# Nanobody substitutions against a BapA-like prefix-like domain

The target is the biofilm-associated protein BapA-like prefix-like domain-containing protein from Acinetobacter.

Target sequence: MANVKIVSKKTHEILLEGQKDSLTLLEPSVVLLQVDIKDVNRIEKDGRNVKVTLKSGEVIIISDFFDSNGSGDSSKNTLAFENGLCI

Starting nanobody, numbered sequentially along the chain: QVQLVESGGGLVQTGGSLRLSCAASGRTSSIILLGWFRQAPGKEREFVSSILWNGDQEFYANSVKGRFTISRDNAKNTVYLQMNSLKAEDTAVYYCAAVVTKSGPLKRPESYGYWGQGTQVTVSS

Predicted starting complex, target first:
């Protein structure tokens, strides 16, 4: 599990905050993952989802991040890391 | 079509607790979110809490965080709101509401397509 904060892009409100290893996004959001990018092993697209694998072996799944299952990269969401890096 | 019926409202003293229930019926498999709004006299409906119908994601308004807990029993198609440490400002009609089509921000009443009749919660000092 990792500490996460989900912030609505539409309302700027915090939607959810806490330790999670799985999340589903319900509206355009910034997902603030309280993990330094140096501790991330890889970040993968899996259908509409993002899979973040940490060097510790921990896995965080962020569901409904992308607009489609295809090879397209379209997303209304942003993933951000502790040091301010965004993707 | 989804029908929502609230129960469990009542009169309670400041610092007390109540547990609200919302029973869902009809096409419950189409529910994405089920949750609670409240409306005090002269105010607009405000978001209290909601829960992802097929998951363990819970959402809370800042004013109730740490005092209220939402939970779900899918076998009974029922969502509960455990309200602890009640304050006078929690006095309102509490409405159960459901999202079946994603259409807007989850903390806004306009995003919820189905509503119950409401249950009165009164917190007296």
């Amino acid at each position: 599990m990792a500490n996460v904060k989900i912030v609505s892009k539409k309302t700027h409100e915090i939607l959810l905050e806490g330790q999670k290893d799985s999340l589903t996004l319900l509206e355009p959001s910034v997902v603030l993952l309280q993990v330094d990018i140096k501790d991330v092993n890889r970040i993968e697209k899996d259908g509409r989802n993002v899979k973040v694998t940490l060097k510790s072996g921990e896995v965080i799944i962020i569901s409904d991040f992308f607009d489609s299952n295809g090879s397209g990269d379209s997303s209304k969401n942003t993933l951000a890391f502790e040091n301010g890096l965004c993707i | 079509q989804v029908q929502l019926v609230e129960s469990g409202g009542g009169l309670v003293q400041t610092g007390g607790s109540l547990r609200l229930s919302c029973a869902a019926s009809g096409r419950t498999s189409s529910i994405i979110l089920l949750g609670w709004f409240r409306q005090a006299p002269g105010k607009e409906r405000e978001f209290v809490s909601s829960i992802l119908w097929n998951g363990d994601q819970e959402f809370y308004a800042n004013s109730v965080k740490g005092r209220f807990t939402i939970s779900r029993d899918n076998a009974k198609n029922t969502v509960y709101l455990q309200m602890n440490s009640l304050k006078a400002e929690d006095t309102a009609v509490y409405y159960c509401a459901a999202v079946v089509t994603k259409s807007g921000p989850l903390k806004r009443p306009e995003s919820y397509g189905y509503w119950g009749q409401g249950t009165q919660v009164t917190v007296s000092s």

All structures and binding effects described here are computed, not measured, and only experiments could confirm them.

## 1. K102W + P105S + L106R

Problem: All three positions are in CDR3. In the starting design, K102 forms a salt bridge with the target's D64, P105 rests against K10 and T11, and L106 covers L15 and L26 while its backbone hydrogen-bonds to E27. Can the loop take an aromatic, a small polar residue and a positive charge here?

Solution: The triple mutant is predicted to be strongly deleterious, and the starting design stays the best so far. The model no longer places the binder with confidence. One likely factor is R106, which brings charge to a spot facing two greasy leucines, but the three substitutions cannot be separated.

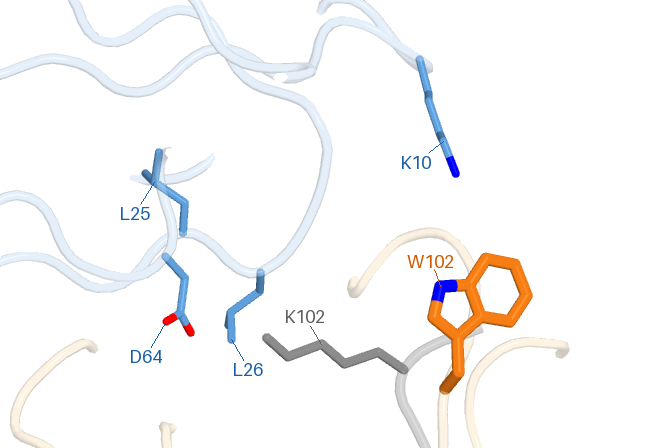
K102W near target residues K10, L25, L26 and D64, laid onto the earlier design's pose, with the old side chain in gray, the new one in orange and the target in blue. Only one of the repeated predictions is pictured each time, with dashes for its possible hydrogen bonds; the description keeps to bonds found in a majority of the models.

## 2. L106I

Problem: L106 in CDR3 touches the target's L15 and L26, and its backbone hydrogen-bonds to E27. Does it matter if the side chain stays greasy but branches closer to the backbone?

Solution: The substitution is predicted to be beneficial, so I106 is carried forward. The backbone bond to E27 remains and so does the contact with L26, though L15 is no longer touched. Isoleucine keeps the hydrophobic character this patch calls for; the contacts alone do not explain the gain.

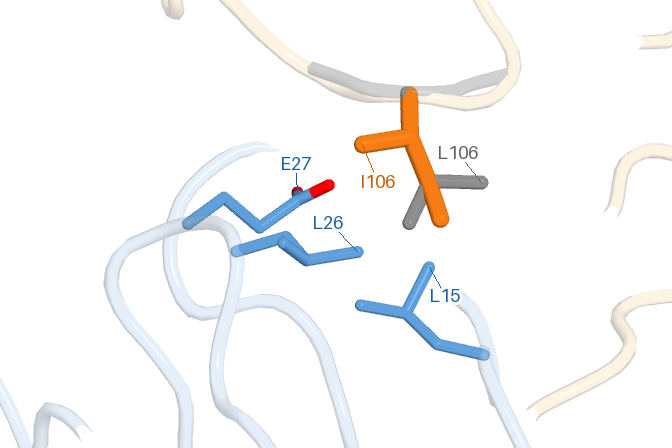
L106I beside target residues L15, L26 and E27.

## 3. F59L + K102T + P105D

Problem: F59 in CDR2 lies over the target's L15, L16 and L26. In CDR3, K102 pairs with D64 and also touches L26, while P105 sits against K10 and T11. What happens when the aromatic ring, the positive charge and the proline are all replaced?

Solution: This mutant is predicted to be strongly deleterious and is dropped. No reliable binding arrangement emerges from the model. Threonine cannot form a salt bridge with D64, and leucine offers less surface than phenylalanine, so either loss may contribute, but the trial does not say which matters most.

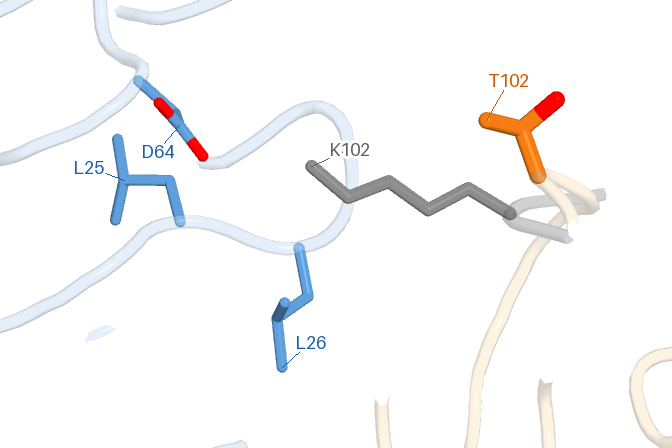
K102T near target residues L25, L26 and D64, laid onto the earlier design's pose.

## 4. K107L

Problem: K107, in CDR3, uses its side chain to hydrogen-bond to the backbone of the target's I14, and it also lies along L15. Can a purely greasy side chain do the job as well?

Solution: The substitution is predicted to be neutral, and the best design so far keeps K107. L107 gives up the hydrogen bond but touches both E13 and L15. A plausible reading is that hydrophobic contact makes up for the lost polar one.

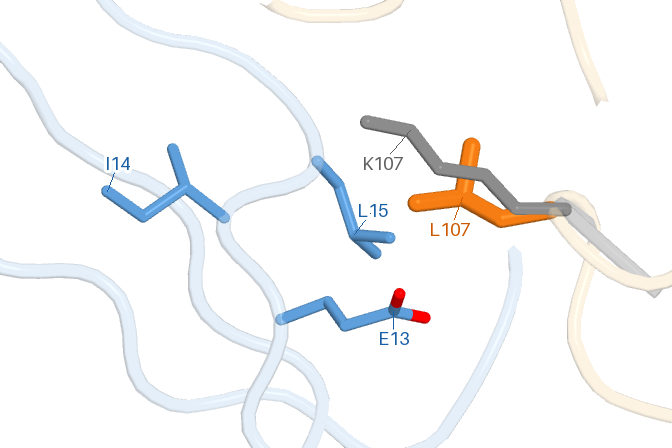
K107L beside target residues E13, I14 and L15.

## 5. E58T

Problem: E58 in CDR2 sits at the rim of the interface, with only marginal contact to the target's L16. Does its negative charge matter?

Solution: Swapping it for threonine is predicted to be neutral, and E58 stays. T58 has the same fleeting contact with L16. With so little touching the target before or after, a small effect is what one would expect.

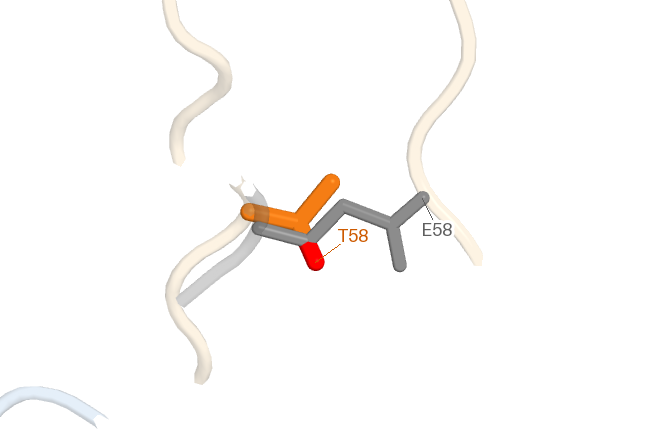
E58T in CDR2, where no target residue is close enough to be drawn.

## 6. Q57F

Problem: Q57 in CDR2 touches the target's L16, L23 and T24, and its side chain hydrogen-bonds to the backbone of T24. With leucine close by, would a large aromatic be a better fit?

Solution: The substitution is predicted to be deleterious, so Q57 remains. The modelled binder settles in a different pose, with F57 against I43 and I87 instead. Phenylalanine's side chain cannot hydrogen-bond as glutamine's does, which may be part of why the original arrangement is lost.

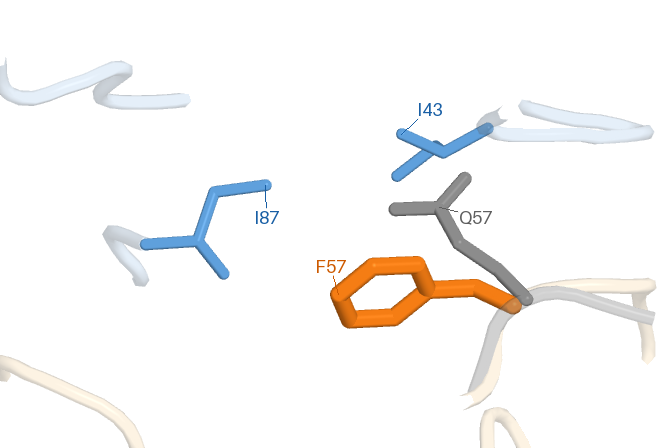
Q57F near target residues I43 and I87, with the old binder laid onto the new pose.

## 7. G55S + K107L + R108H

Problem: G55 in CDR2 has no steady contact with the target. In CDR3, K107 bonds to the backbone of I14 and touches L15, while R108 has no lasting partner in the current model, although it paired with E13 in the starting one. Do these three changes work together?

Solution: The mutant is predicted to be beneficial, and all three substitutions are carried forward. H108 now hydrogen-bonds to the target's E13 and lies against it, L107 touches E13 and L15, and S55 still contacts nothing. K107L was neutral by itself earlier, so H108 may be contributing, but G55S and combined effects are not ruled out.

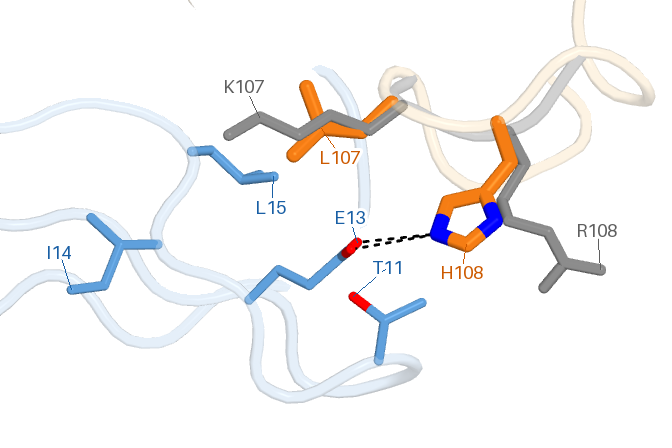
K107L and R108H beside target residues T11, E13, I14 and L15.

## 8. T101S + I106L + H108Q

Problem: These are three conservative-looking changes in CDR3. T101 touches nothing on the target, I106 covers L26 and holds E27 through its backbone, and H108 bonds to E13. Is similar chemistry enough?

Solution: The mutant is predicted to be strongly deleterious, and the best design so far is unchanged. The binder can no longer be placed with confidence. Glutamine can still hydrogen-bond but lacks histidine's aromatic ring, which may matter beside E13; the trial cannot assign blame among the three.

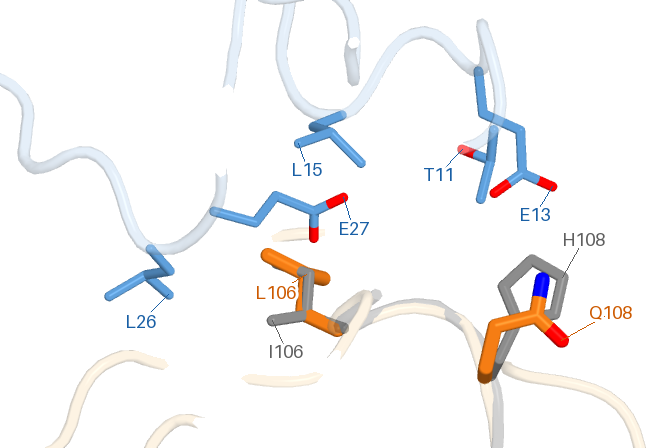
I106L and H108Q beside target residues T11, E13, L15, L26 and E27.

## 9. L52T

Problem: L52 in CDR2 rests on the target's L26. Does this position need a greasy side chain?

Solution: The substitution is predicted to be neutral, and L52 is kept. T52 only grazes L26, so contact is lost at little modelled cost. Perhaps the other hydrophobic residues around L26 cover it well enough.

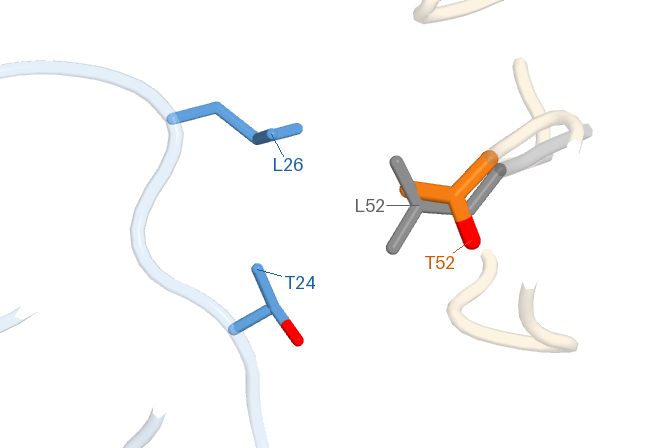
L52T near target residues T24 and L26.

## 10. H108S

Problem: H108 in CDR3 hydrogen-bonds to the target's E13 and lies against it. Could a small hydroxyl side chain take over?

Solution: Serine is predicted to be strongly deleterious here, so H108 stays. The pose shifts, and S108 has no steady contact with the target. Serine is much smaller than histidine, and probably too short to keep hold of E13.

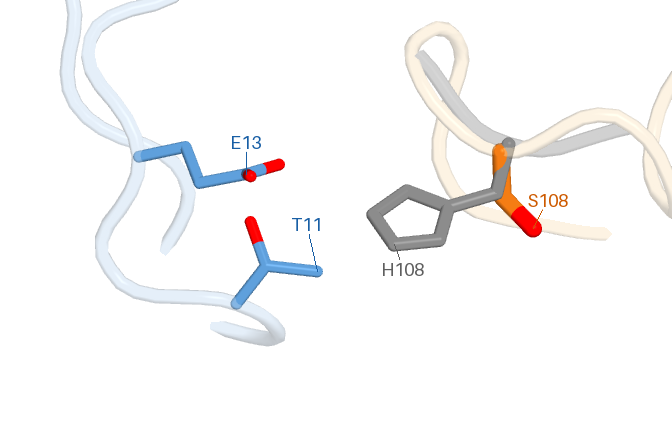
H108S near target residues T11 and E13.

## 11. P105T

Problem: P105 in CDR3 sits against the target's T11. Would threonine, similar in bulk but polar and more flexible in its backbone, serve equally well?

Solution: It is predicted to be strongly deleterious, and P105 is retained. T105 still touches T11, yet the binder as a whole shifts. The direct contact therefore does not explain the loss; proline's rigidity may help hold the loop in shape.

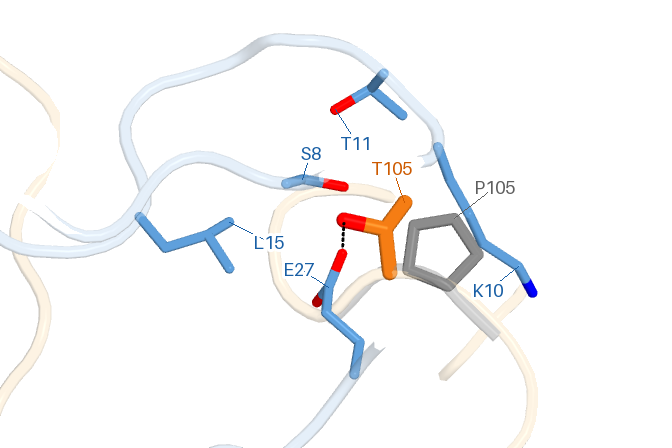
P105T near target residues S8, K10, T11, L15 and E27.

## 12. I106L

Problem: I106 covers the target's L26, and its backbone bonds to E27. With the neighboring residues now changed, does leucine become acceptable again?

Solution: The reversal is predicted to be deleterious, so I106 stays. L106 shows the same contacts with L26 and E27, which leaves the difference unexplained by them. The result does agree with the earlier gain from L106I: the shape of the side chain seems to count, not just its greasiness.

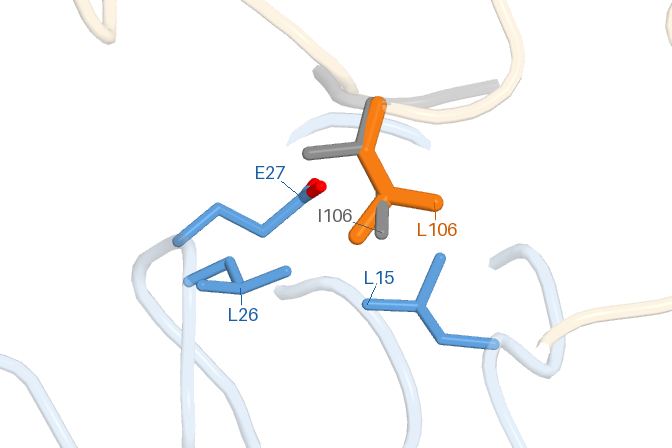
I106L beside target residues L15, L26 and E27.

## 13. L33G + K102D + S103D

Problem: L33 in CDR1 rests on the target's L26. In CDR3, K102 pairs with D64 while sitting near the like-charged R48, and S103 touches nothing. Can the binder lose a greasy contact and gain two negative charges?

Solution: The mutant is predicted to be strongly deleterious and is set aside, with no trustworthy pose. D102 would put a negative charge near the negative D64, a likely source of repulsion, though L33G and S103D may also be at fault.

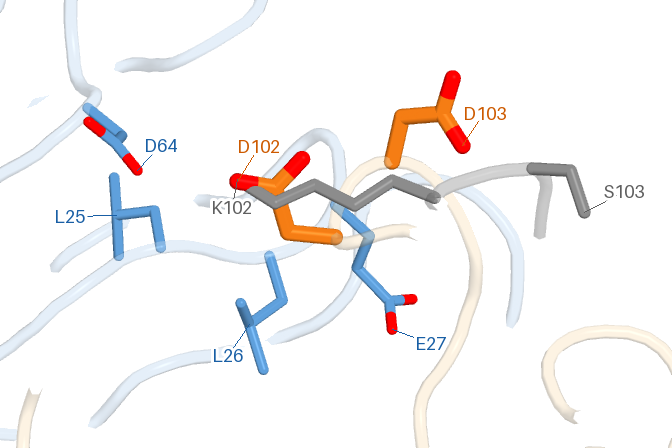
K102D and S103D near target residues L25, L26, E27 and D64, laid onto the earlier design's pose.

## 14. L33W + L52D + K102R

Problem: L33 and L52 both contact the target's L26, from CDR1 and CDR2, while K102 pairs with D64 close to R48. What if one leucine grows, the other becomes acidic, and lysine gives way to arginine?

Solution: This combination is predicted to be strongly deleterious, and the best design so far stands. Again the model finds no dependable placement. K102R preserves the positive charge, so the acid beside greasy L26 is a more natural suspect, but bulky W33 was not tested separately.

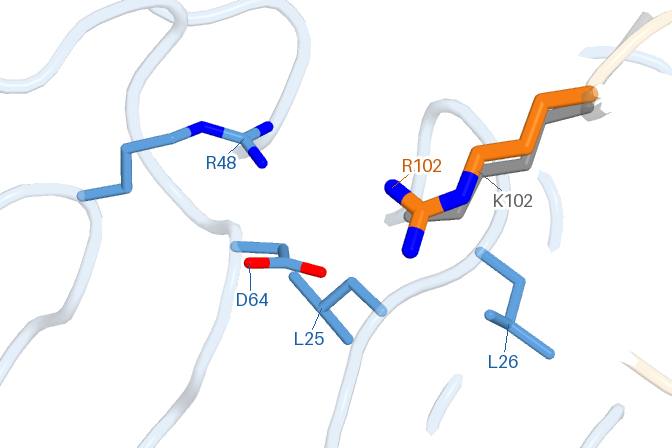
K102R near target residues L25, L26, R48 and D64, laid onto the earlier design's pose.

## 15. S103V

Problem: S103 in CDR3 has no steady contact with the target. Is it therefore free to change?

Solution: Valine is predicted to be strongly deleterious, and S103 remains. Confidence in the binding pose disappears. The contacts offer no explanation; an effect on the loop itself is possible but not shown.

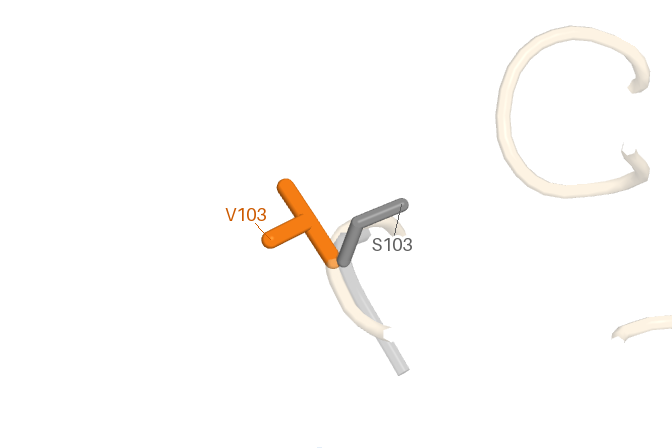
S103V in CDR3, laid onto the earlier design's pose, with no target residue close enough to be drawn.

## 16. L107V

Problem: L107 in CDR3 touches the target's E13 and L15. Will a shorter greasy side chain do?

Solution: The substitution is predicted to be strongly deleterious, so L107 stays. V107 meets T11 instead, I106 gains L15, and H108 moves to T11, losing its hydrogen bond to E13. Valine is probably too short to span the same surface, and its neighbors rearrange.

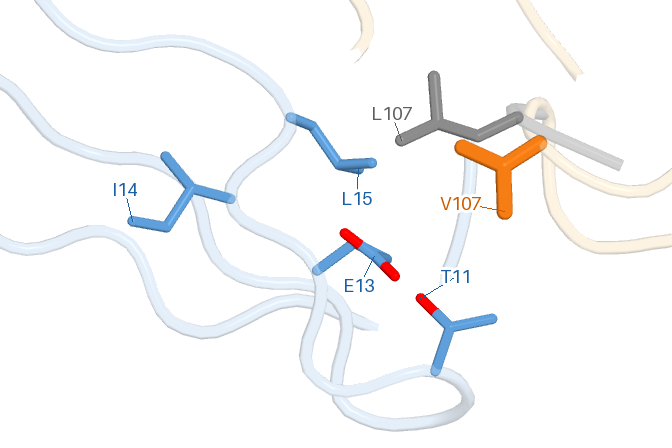
L107V beside target residues T11, E13, I14 and L15.

## 17. V99K

Problem: V99, at the start of CDR3, has no steady contact with the target. Can a charged residue sit there?

Solution: Lysine is predicted to be beneficial and is carried forward. K99 does not touch the target either, and the salt bridge between K102 and D64 vanishes from the model. The contacts therefore do not account for the improvement.

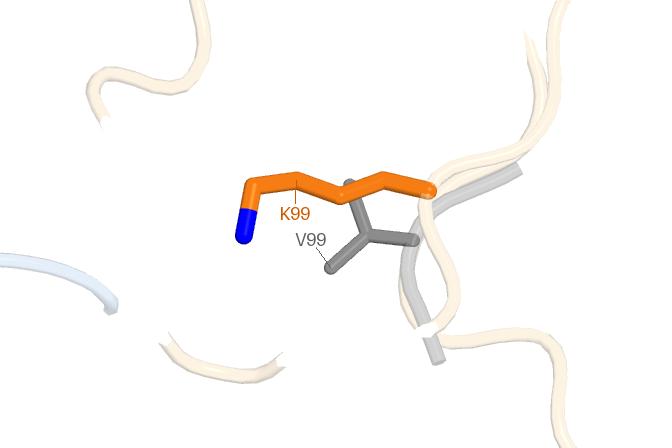
V99K at the start of CDR3, where no target residue is close enough to be drawn.

## 18. F59L

Problem: F59 in CDR2 spreads over the target's L15, L16 and L26. Can leucine cover the same patch?

Solution: It is predicted to be deleterious, and F59 is kept. L59 reaches only L16. The smaller side chain, lacking an aromatic ring, plausibly leaves L15 and L26 less well covered.

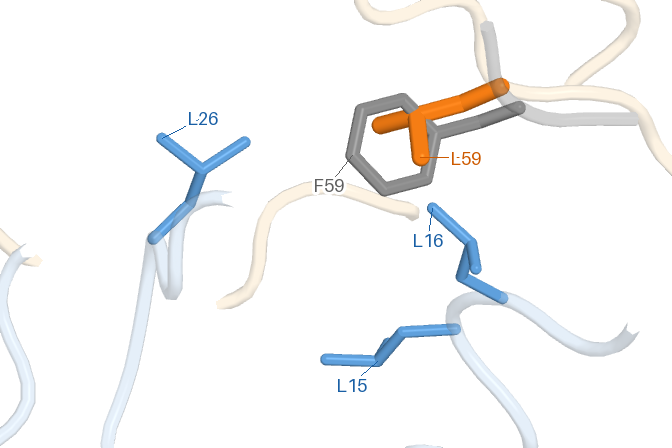
F59L beside target residues L15, L16 and L26.

## The final design

The overall best is the mutant from trial 17, which carries G55S + V99K + L106I + K107L + R108H. It is predicted to be a large improvement over the start, with a confidently modelled interface.

Final sequence: QVQLVESGGGLVQTGGSLRLSCAASGRTSSIILLGWFRQAPGKEREFVSSILWNSDQEFYANSVKGRFTISRDNAKNTVYLQMNSLKAEDTAVYYCAAKVTKSGPILHPESYGYWGQGTQVTVSS

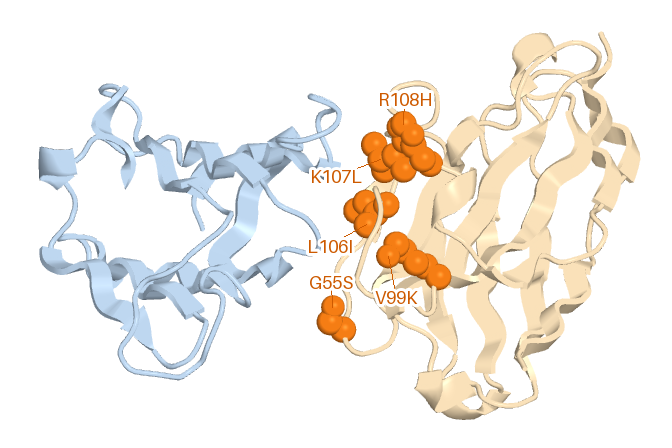
The whole final complex, with the target in pale blue, the binder in pale orange and the side chains that differ from the start as orange spheres.

## What this target wants from a binder

The predictions favor a greasy surface over the target's L15, L16 and L26, with polar contacts at its edges. F59 should stay aromatic and broad, and position 106 favors isoleucine over leucine. At 107, leucine is preferred to valine, while lysine matched leucine in an earlier background. Q57 is best left as a side chain that can bond to T24's backbone.

Next to E13, histidine at 108 is favored, and serine is a poor replacement. P105 should remain proline. S103 deserves caution despite touching nothing, and K99 helps for reasons the contacts do not reveal.

Positions 52 and 58 look more forgiving, since threonine is tolerated at each. The evidence is weaker for L33 and K102, which changed only in failed combinations; the K102 salt bridge is even absent from the final model. Acids facing D64 or L26, and a positive charge at 106, are best avoided, though those warnings also come from combined changes.